Side-chain edits in an antibody Fv against a MerR family regulator

A helical arginine, flanked by acidic side chains of the starting antibody Fv, marks the binding site on the target, a MerR family transcriptional regulator from Actinomycetes. All structures and binding effects described here are computed and would need testing by experiment.

Target sequence: MSARLSAGPPAERTWSVRELADELGVSTRTLRFYEAEGLIAPERQGTARIYRAREHARLKLILRGKRFGMSLVEIADIVNMYDGAKASEKRQLTKLLARLDELGEDLRARQRDLRRTLREVDDVAAECRKRLVELS

Starting Fv: VH: EVQLVQSGAEVKKPGESLRISCKGSGYTSGAYVMEWVRQMPGKGLEWMGDIGLGNSKKTYSPSFQGHVTISADKSISTAYLQWSSLKASDTAMYYCARPVITENELKYYWGQGTLVTVSS VL: DIVMTQTPLSLPVTPGEPASISCKSSQSLYDDDDDNDDLTWYLQKPGQSPQLLIYWGSNRASGVPDRFSGSGSGTDFTLKISRVEAEDVGVYYCQNLLSQFKTFGQGTKLEIK

Co-folded model of the target and the binder:
């Protein structure tokens, strides 16, 4: 389902805390945590929190880093790349690529181990079924 | 463990400048939000404002806007509170504080305080 | 700005007796995004930094004795100490965490009489 941009000076959508949490599949407390940790910074008007495209994009990067098992320090480095000092971006991208290569190798090794374990389970189950038939 | 260590006590004269500091340590992003709280002698706690160490985004209490400057240096996990020209009414204890919010718990860490005395 | 009003401002108590402190806010502290009240209670013992006692209106912080309890919602909150001990002496503050301006109550000084 696609959302349409509204008119006005309008190219800029906003989210409430609940809208953003629901869209991204996280709790509102998770958003409060990232705010207190300085990883996102919504506009504040009294008690209200208003999230714009920048914070939406930052949160997507944060959640991806979390899925990859990155620390908050690593995640902060990634999301702060997009705040824009091009001089550091090449160094940070190189660092990120090295981490992603390492993660990819680890995940593939786990996948191979899981496949082997499933084959062993299937083999032992087949032996058990065969023996049960012989005993009946 | 999160720890907040503040700079030492200061004795100053009216009109002098001053910057005090609060250094955080422990397991954190280094980008977190740090708050400043004032306590005048014999008085209650007053929230002054906060700053995100990673992005330098700050909020001031309306009562303190224009009277102090909050700043930070992420590279050393330090927040600052600064006056360009101290007044005797700035005599107070100043605390830094940091909330940590999880799904099931709120924690709040406080620095030990920095006593600022401004007298002629 | 949310104004936080504590009563009483001074609370002399005999050891072993209960104590009760009221905190009222000028607007509701209910955070409908998190389904909690964004109200905290602190104790500042003589010569020390404040320490967190209660968060989200009624949750006891880690390490806080169970004789401390928080109750209330919306605009009316209460901190209770079931039996006051000598170590409970100090000033108690409530604070709103709902607004971008995180105002404190005036403080309630608890003393042994």
């Amino acid at each position: 389902m696609s959302a349409r941009l509204s008119a006005g000076p309008p190219a800029e959508r906003t989210w409430s805390v609940r809208e953003l949490a629901d869209e991204l599949g996280v709790s509102t407390r998770t958003l409060r945590f990232y705010e207190a940790e300085g990883l996102i910074a919504p506009e504040r008007q009294g008690t209200a929190r208003i999230y714009r495209a920048r914070e939406h994009a930052r949160l997507k990067l944060i959640l991806r880093g979390k899925r990859f098992g990155m620390s908050l320090v690593e995640i902060a480095d990634i999301v702060n790349m997009y705040d824009g000092a091009k001089a550091s971006e090449k160094r940070q991208l190189t660092k990120l690529l090295a981490r992603l290569d390492e993660l990819g190798e680890d995940l593939r090794a786990r996948q191979r181990d899981l496949r082997r374990t499933l084959r062993e389970v299937d083999d032992v189950a087949a032996e058990c079924r065969k023996r049960l038939v012989e005993l009946s | 463990e999160v720890q907040l260590v503040q700079s030492g006590a200061e004795v100053k004269k009216p009109g002098e400048s001053l910057r005090i500091s609060c250094k955080g340590s422990g397991y954190t992003s280094g980008a977190y939000v740090m708050e400043w709280v004032r306590q005048m002698p014999g008085k209650g706690l007053e929230w002054m404002g906060d700053i995100g160490l990673g992005n330098s985004k700050k909020t001031y209490s309306p009562s303190f806007q224009g009277h102090v400057t909050i700043s930070a240096d992420k590279s050393i996990s330090t927040a600052y509170l600064q006056w360009s020209s101290l007044k005797a009414s700035d005599t107070a204890m100043y605390y830094c504080a940091r909330p940590v919010i999880t799904e099931n718990e709120l924690k709040y860490y406080w620095g030990q305080g920095t006593l600022v005395t401004v007298s002629s | 700005d949310i104004v936080m009003t504590q009563t009483p401002l001074s609370l002399p108590v005999t050891p072993g007796e209960p104590a009760s402190i009221s905190c009222k806010s000028s607007q509701s502290l209910y955070d409908d995004d998190d389904d909690n009240d964004d109200l905290t209670w602190y104790l500042q013992k003589p010569g020390q930094s404040p320490q967190l006692l209660i968060y989200w209106g009624s949750n006891r912080a880690s390490g806080v004795p169970d004789r401390f309890s928080g109750s209330g919602s919306g605009t009316d909150f209460t901190l209770k100490i079931s039996r006051v001990e000598a170590e409970d002496v100090g000033v108690y503050y409530c604070q709103n965490l709902l607004s971008q301006f995180k105002t404190f109550g005036q403080g309630t000084k608890l003393e042994i009489k």

Numbering is sequential along each chain. Antibody residues are labelled heavy or light, and all others belong to the target, including that arginine, Arg32. Each variant is compared with the parent sequence, the best design so far.

The first variant combines heavy Ser29→Gly, heavy Tyr32→Phe and light Leu98→Phe. The serine and tyrosine hydrogen-bond to the Glu37 backbone, the serine also touches Leu72, and the leucine rests on Thr47. The set is predicted to destabilize the complex. No reliable pose emerges, so the cause is unknown.

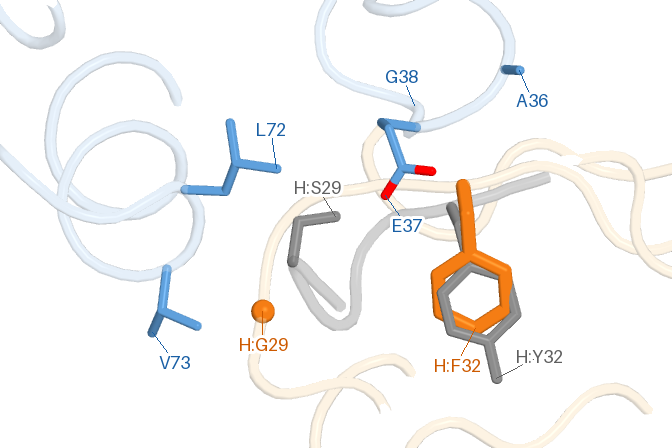
Heavy Ser29→Gly and Tyr32→Phe near target Glu37 and Leu72, overlaid on the parent pose, with old side chains gray, new ones orange and target residues blue. In every panel, a dashed line is a polar contact in that particular model; the discussion ignores those that don't recur across predictions.

Heavy Tyr32→Phe next accompanies light Asn36→Asp and Gln100→Ile. The asparagine hydrogen-bonds to Arg29, and the glutamine lies against Arg44 and Gly46. This variant is predicted to destabilize the complex, and its placement is too uncertain to show whether the new aspartate reaches Arg29.

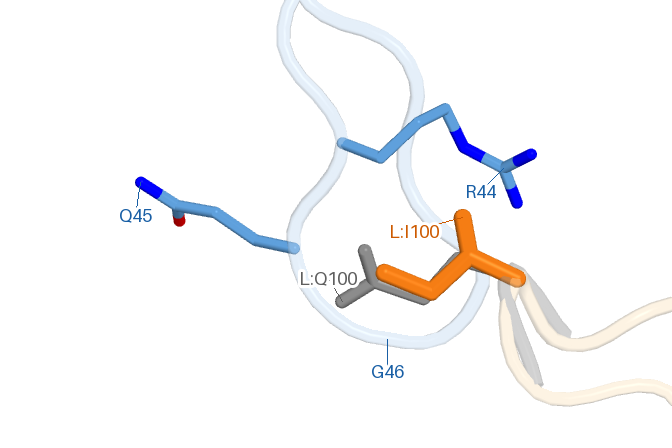
Light Gln100→Ile beside target Arg44, Gln45 and Gly46, overlaid on the parent pose.

Heavy Ser29→Val and Tyr32→Phe, both at Glu37, join light Asp31→Ile, which replaces a salt-bridge partner of Arg32. Destabilization is predicted, without a dependable pose. Losing the charge pair may contribute, and the recurring Phe32 is never tested alone.

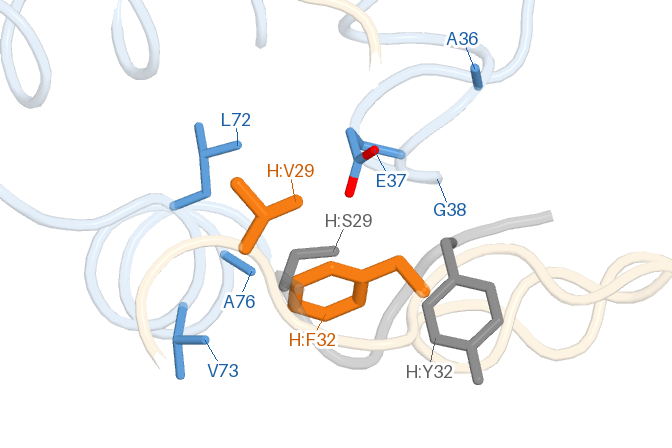
Heavy Tyr32→Phe and Ser29→Val near target Glu37, Leu72 and Val73.

Heavy Ala31→Trp and Arg98→Asn come with light Gln100→Glu. The alanine grazes Glu37 and Gly38, the arginine forms a salt bridge with Glu37, and the glutamine contacts Arg44 and Gly46. The edits are predicted to destabilize the complex. The pose is unresolved, although asparagine cannot supply the charge that pairs with Glu37.

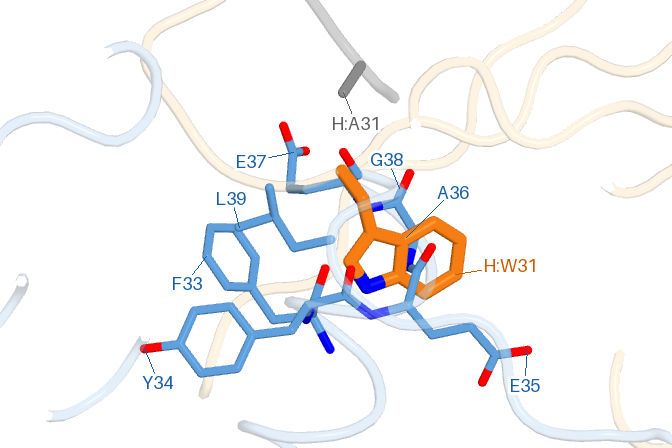
Heavy Ala31→Trp near target Glu37 and Gly38, overlaid on the parent pose.

Another variant carries heavy Ala31→Arg, Lys57→Tyr and Ile101→Val. The alanine sits by Glu37, the lysine hydrogen-bonds to the backbone of Ala41 and Pro42, and the isoleucine leans on Arg32. A less stable complex is predicted, with no trustworthy contacts to explain it.

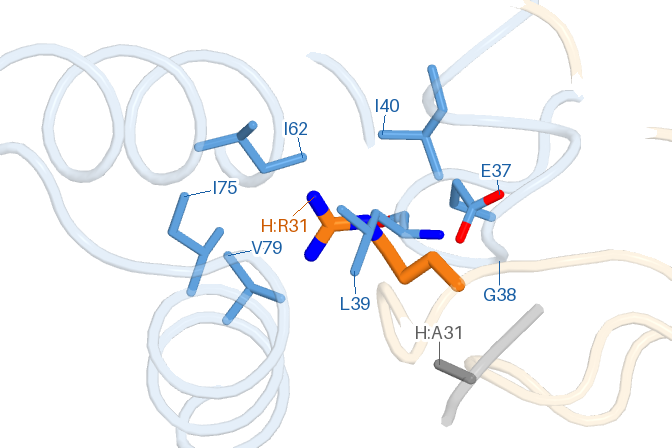
Heavy Ala31→Arg near target Glu37, Gly38 and Leu39, overlaid on the parent pose.

Heavy Arg98→His alters the partner of Glu37, while light Leu98→Phe and Ser99→Lys change residues facing the Arg44 to Thr47 segment. Together they are predicted to destabilize the complex. The pose is uncertain, but a mostly neutral histidine may pair poorly with Glu37, and lysine adds positive charge near Arg44.

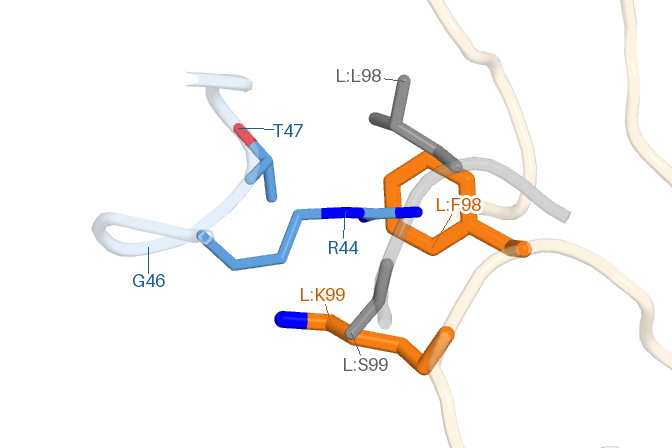
Light Leu98→Phe and Ser99→Lys beside target Arg44, Gly46 and Thr47.

Heavy Ile101→Glu changes a residue lying on Arg32, and light Leu98→Phe and Gln100→Glu change those on Thr47 and Arg44. The prediction is destabilization, with no settled pose, so the starting design remains the parent sequence. Adding acids near arginines is evidently no guarantee of improvement.

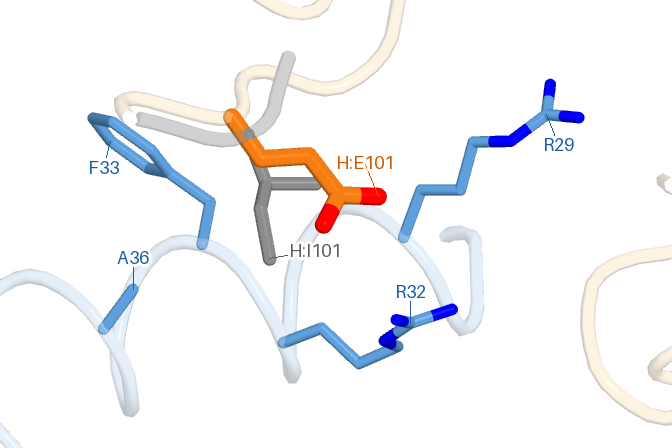
Heavy Ile101→Glu near target Arg29, Arg32, Phe33 and Ala36.

Light Asp32→Asn, Asp34→Tyr and Asn36→Ser all fall in CDR-L1. Originally light Asp32 bonds to Arg18 through its backbone, light Asp34 forms salt bridges with Arg29 and Arg32, and light Asn36 hydrogen-bonds to Arg29. The variant is predicted to stabilize the complex greatly and becomes the parent sequence. The tyrosine nestles against Val17, Thr28, Arg32 and Arg49 and hydrogen-bonds to Glu35. The serine bonds to Arg32, and the new asparagine keeps the backbone bond. Light Asp31 gains a salt bridge with Arg49, while heavy Val33 loses Ala36. An aromatic ring can cover the nonpolar stems of arginines as aspartate cannot, which may outweigh the lost charge pairs, though no edit is isolated.

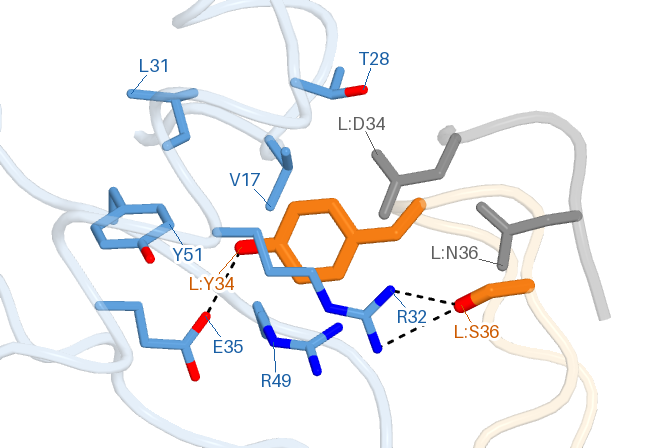
Light Asp34→Tyr and Asn36→Ser among target Val17, Thr28, Arg32, Glu35 and Arg49.

Heavy Tyr32→Met and Ile101→Glu are then combined with light Asp38→Asn. The tyrosine now only brushes Glu37, the isoleucine covers Arg32 and Ala36, and the aspartate pairs with Arg32. These edits are predicted to destabilize the complex severely. The pose shifts, and methionine makes no lasting contact. The glutamate gains a salt bridge to Arg32 but leaves Ala36, while light Asn38 retains only a hydrogen bond and light Asp31 loses its bridge to Arg32. The new charge pair apparently fails to repay the disruption around this arginine.

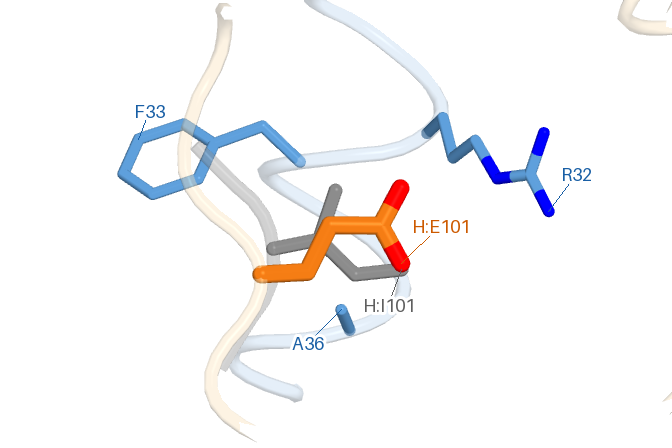
Heavy Ile101→Glu beside target Arg32, Phe33 and Ala36.

Heavy Val100→Ala shortens a residue just touching Glu37. With it come light Asp33→Asn and Tyr34→Phe, at the salt bridge to Arg49 and the hydrogen bond to Glu35, respectively. Strong destabilization is predicted. Phenylalanine preserves the ring packing but cannot bond to Glu35, asparagine gives up Arg49, and alanine has no stable contact. The ring alone therefore seems insufficient, although the hydroxyl and the charge are removed together.

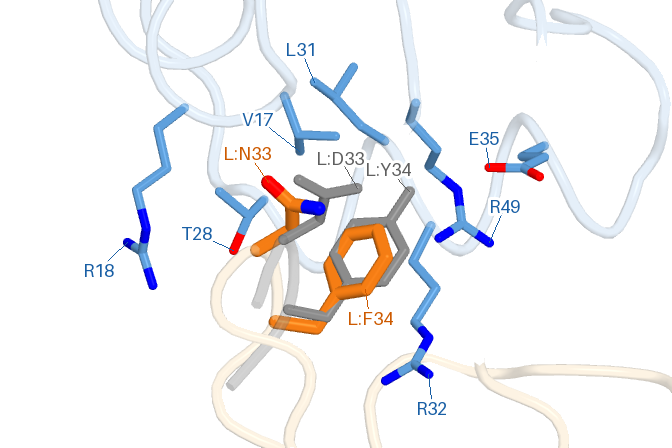
Light Tyr34→Phe and Asp33→Asn near target Val17, Glu35 and Arg49.

In light Gln27→His, Ser36→Thr and Leu98→Ala, the old residues respectively skim Thr47, bond to Arg32 and rest on Thr47. The variant is predicted to destabilize the complex. Threonine keeps the Arg32 bond and alanine keeps a backbone bond to Arg44, but neither histidine nor alanine holds Thr47. Lost packing there is a plausible cause.

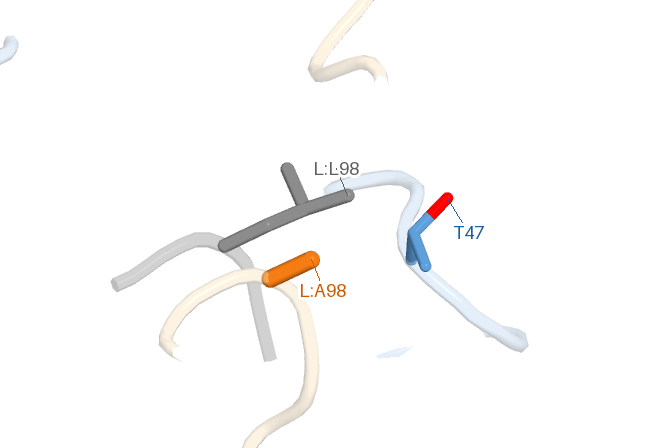
Light Leu98→Ala beside target Thr47.

Heavy Tyr32→Pro and Val100→Thr replace residues in marginal contact with Glu37. The pair is predicted to stabilize the complex and is carried forward. Proline remains peripheral, whereas threonine hydrogen-bonds to Glu37, and light Asp33 loses a bond to the Arg49 backbone. Threonine probably helps by offering the carboxylate a hydroxyl within a valine-like shape, though proline may also stiffen its loop.

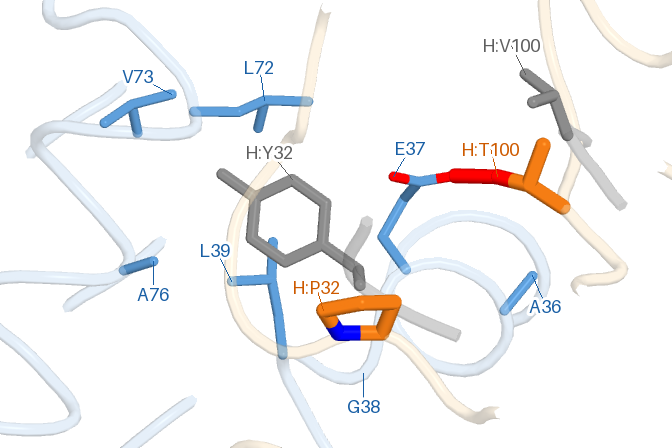
Heavy Tyr32→Pro and Val100→Thr around target Ala36, Glu37 and Gly38.

Heavy Ser29→Tyr, Lys57→Gln and Asn104→Asp follow. The serine contacts Glu37 and Leu72, the lysine bonds to the Pro42 backbone, and the asparagine scarcely reaches Arg29. The combination is predicted to stabilize the complex and becomes the parent sequence. Tyrosine spreads over Phe33, Glu37, Leu72 and Val73, a largely hydrophobic patch that the earlier glycine and valine are presumably too small to cover. Aspartate forms a salt bridge with Arg29, and light Gln100 regains its backbone bond to Gly46. These gains appear to outweigh the contact that heavy Gln57 gives up.

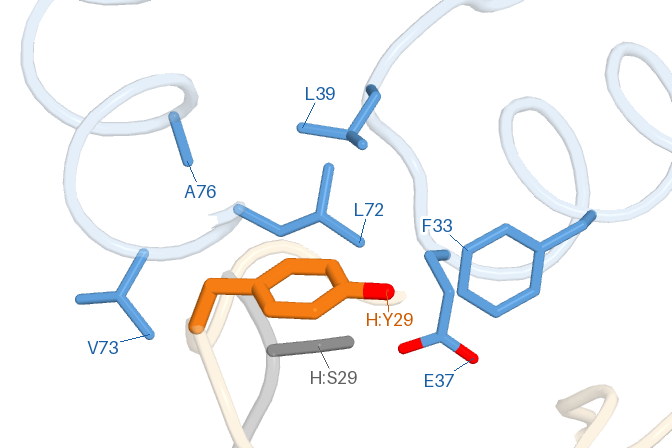
Heavy Ser29→Tyr among target Phe33, Glu37, Leu72 and Val73.

Heavy Gly54→His is combined with light Asn32→Lys and Ser99→Gln. The glycine has no persistent contact, the asparagine bonds through its backbone to Arg18, and the serine lies loosely along Arg44, Gly46 and Thr47. Destabilization of the complex is predicted. Histidine and glutamine make only glancing contacts, and lysine loses Arg18, perhaps through charge repulsion. Light Asp35 also loses its bridge to Arg18, and light Gln100 leaves Gly46.

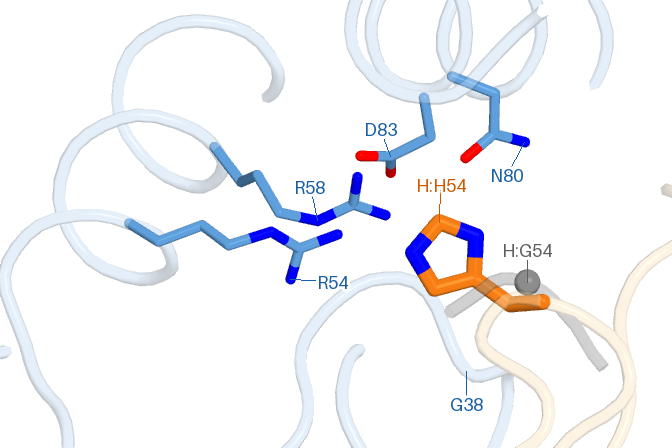
Heavy Gly54→His near target Gly38, Arg54, Arg58 and Asp83.

Light Asn32→Asp and Asp35→Asn exchange an amide and an acid that both contact Arg18, while light Ser99→Glu changes the serine near Gly46. This variant is predicted to destabilize the complex markedly. Light Asp32 keeps the backbone bond but does not replace the salt bridge lost at light position 35, suggesting that the placement of the charge matters. Glutamate finds no steady partner, and light Gln100 again leaves Gly46.

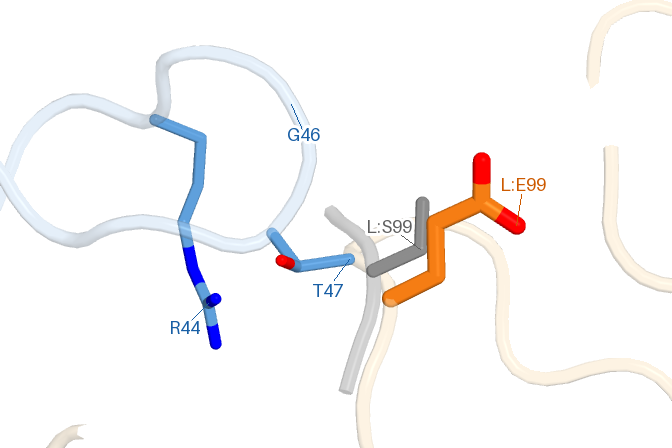
Light Ser99→Glu near target Arg44, Gly46 and Thr47.

The best design carries heavy Ser29→Tyr, Tyr32→Pro, Lys57→Gln, Val100→Thr and Asn104→Asp, with light Asp32→Asn, Asp34→Tyr and Asn36→Ser. Its complex is predicted to be far more stable than the starting one, with moderate confidence in the interface.

Final Fv: VH: EVQLVQSGAEVKKPGESLRISCKGSGYTYGAPVMEWVRQMPGKGLEWMGDIGLGNSQKTYSPSFQGHVTISADKSISTAYLQWSSLKASDTAMYYCARPTITEDELKYYWGQGTLVTVSS VL: DIVMTQTPLSLPVTPGEPASISCKSSQSLYDNDYDSDDLTWYLQKPGQSPQLLIYWGSNRASGVPDRFSGSGSGTDFTLKISRVEAEDVGVYYCQNLLSQFKTFGQGTKLEIK

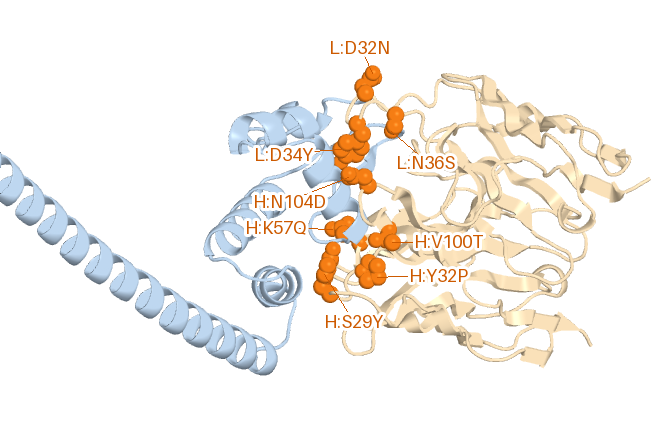
The final complex, with the target pale blue, the antibody pale orange and side chains that differ from the start shown as orange spheres.

Against this target, the predictions favor precisely placed acids: light Asp31, Asp33 and Asp38 around Arg32 and Arg49, light Asp35 at Arg18, and heavy Asp104 at Arg29. They favor tyrosine at light 34, where it packs and bonds to Glu35, and at heavy 29, over Phe33, Leu72 and Val73. Glu37 is best served by heavy Arg98 and a small hydroxyl at heavy 100. Aliphatic side chains suit heavy 101 and light 98, with light Gln100 holding Gly46. Because edits come in groups, these assignments remain inferences. On the same evidence, the predictions disfavor neutralizing paired aspartates, removing the hydroxyl of light Tyr34, putting glutamate at heavy 101, and enlarging light Ser99.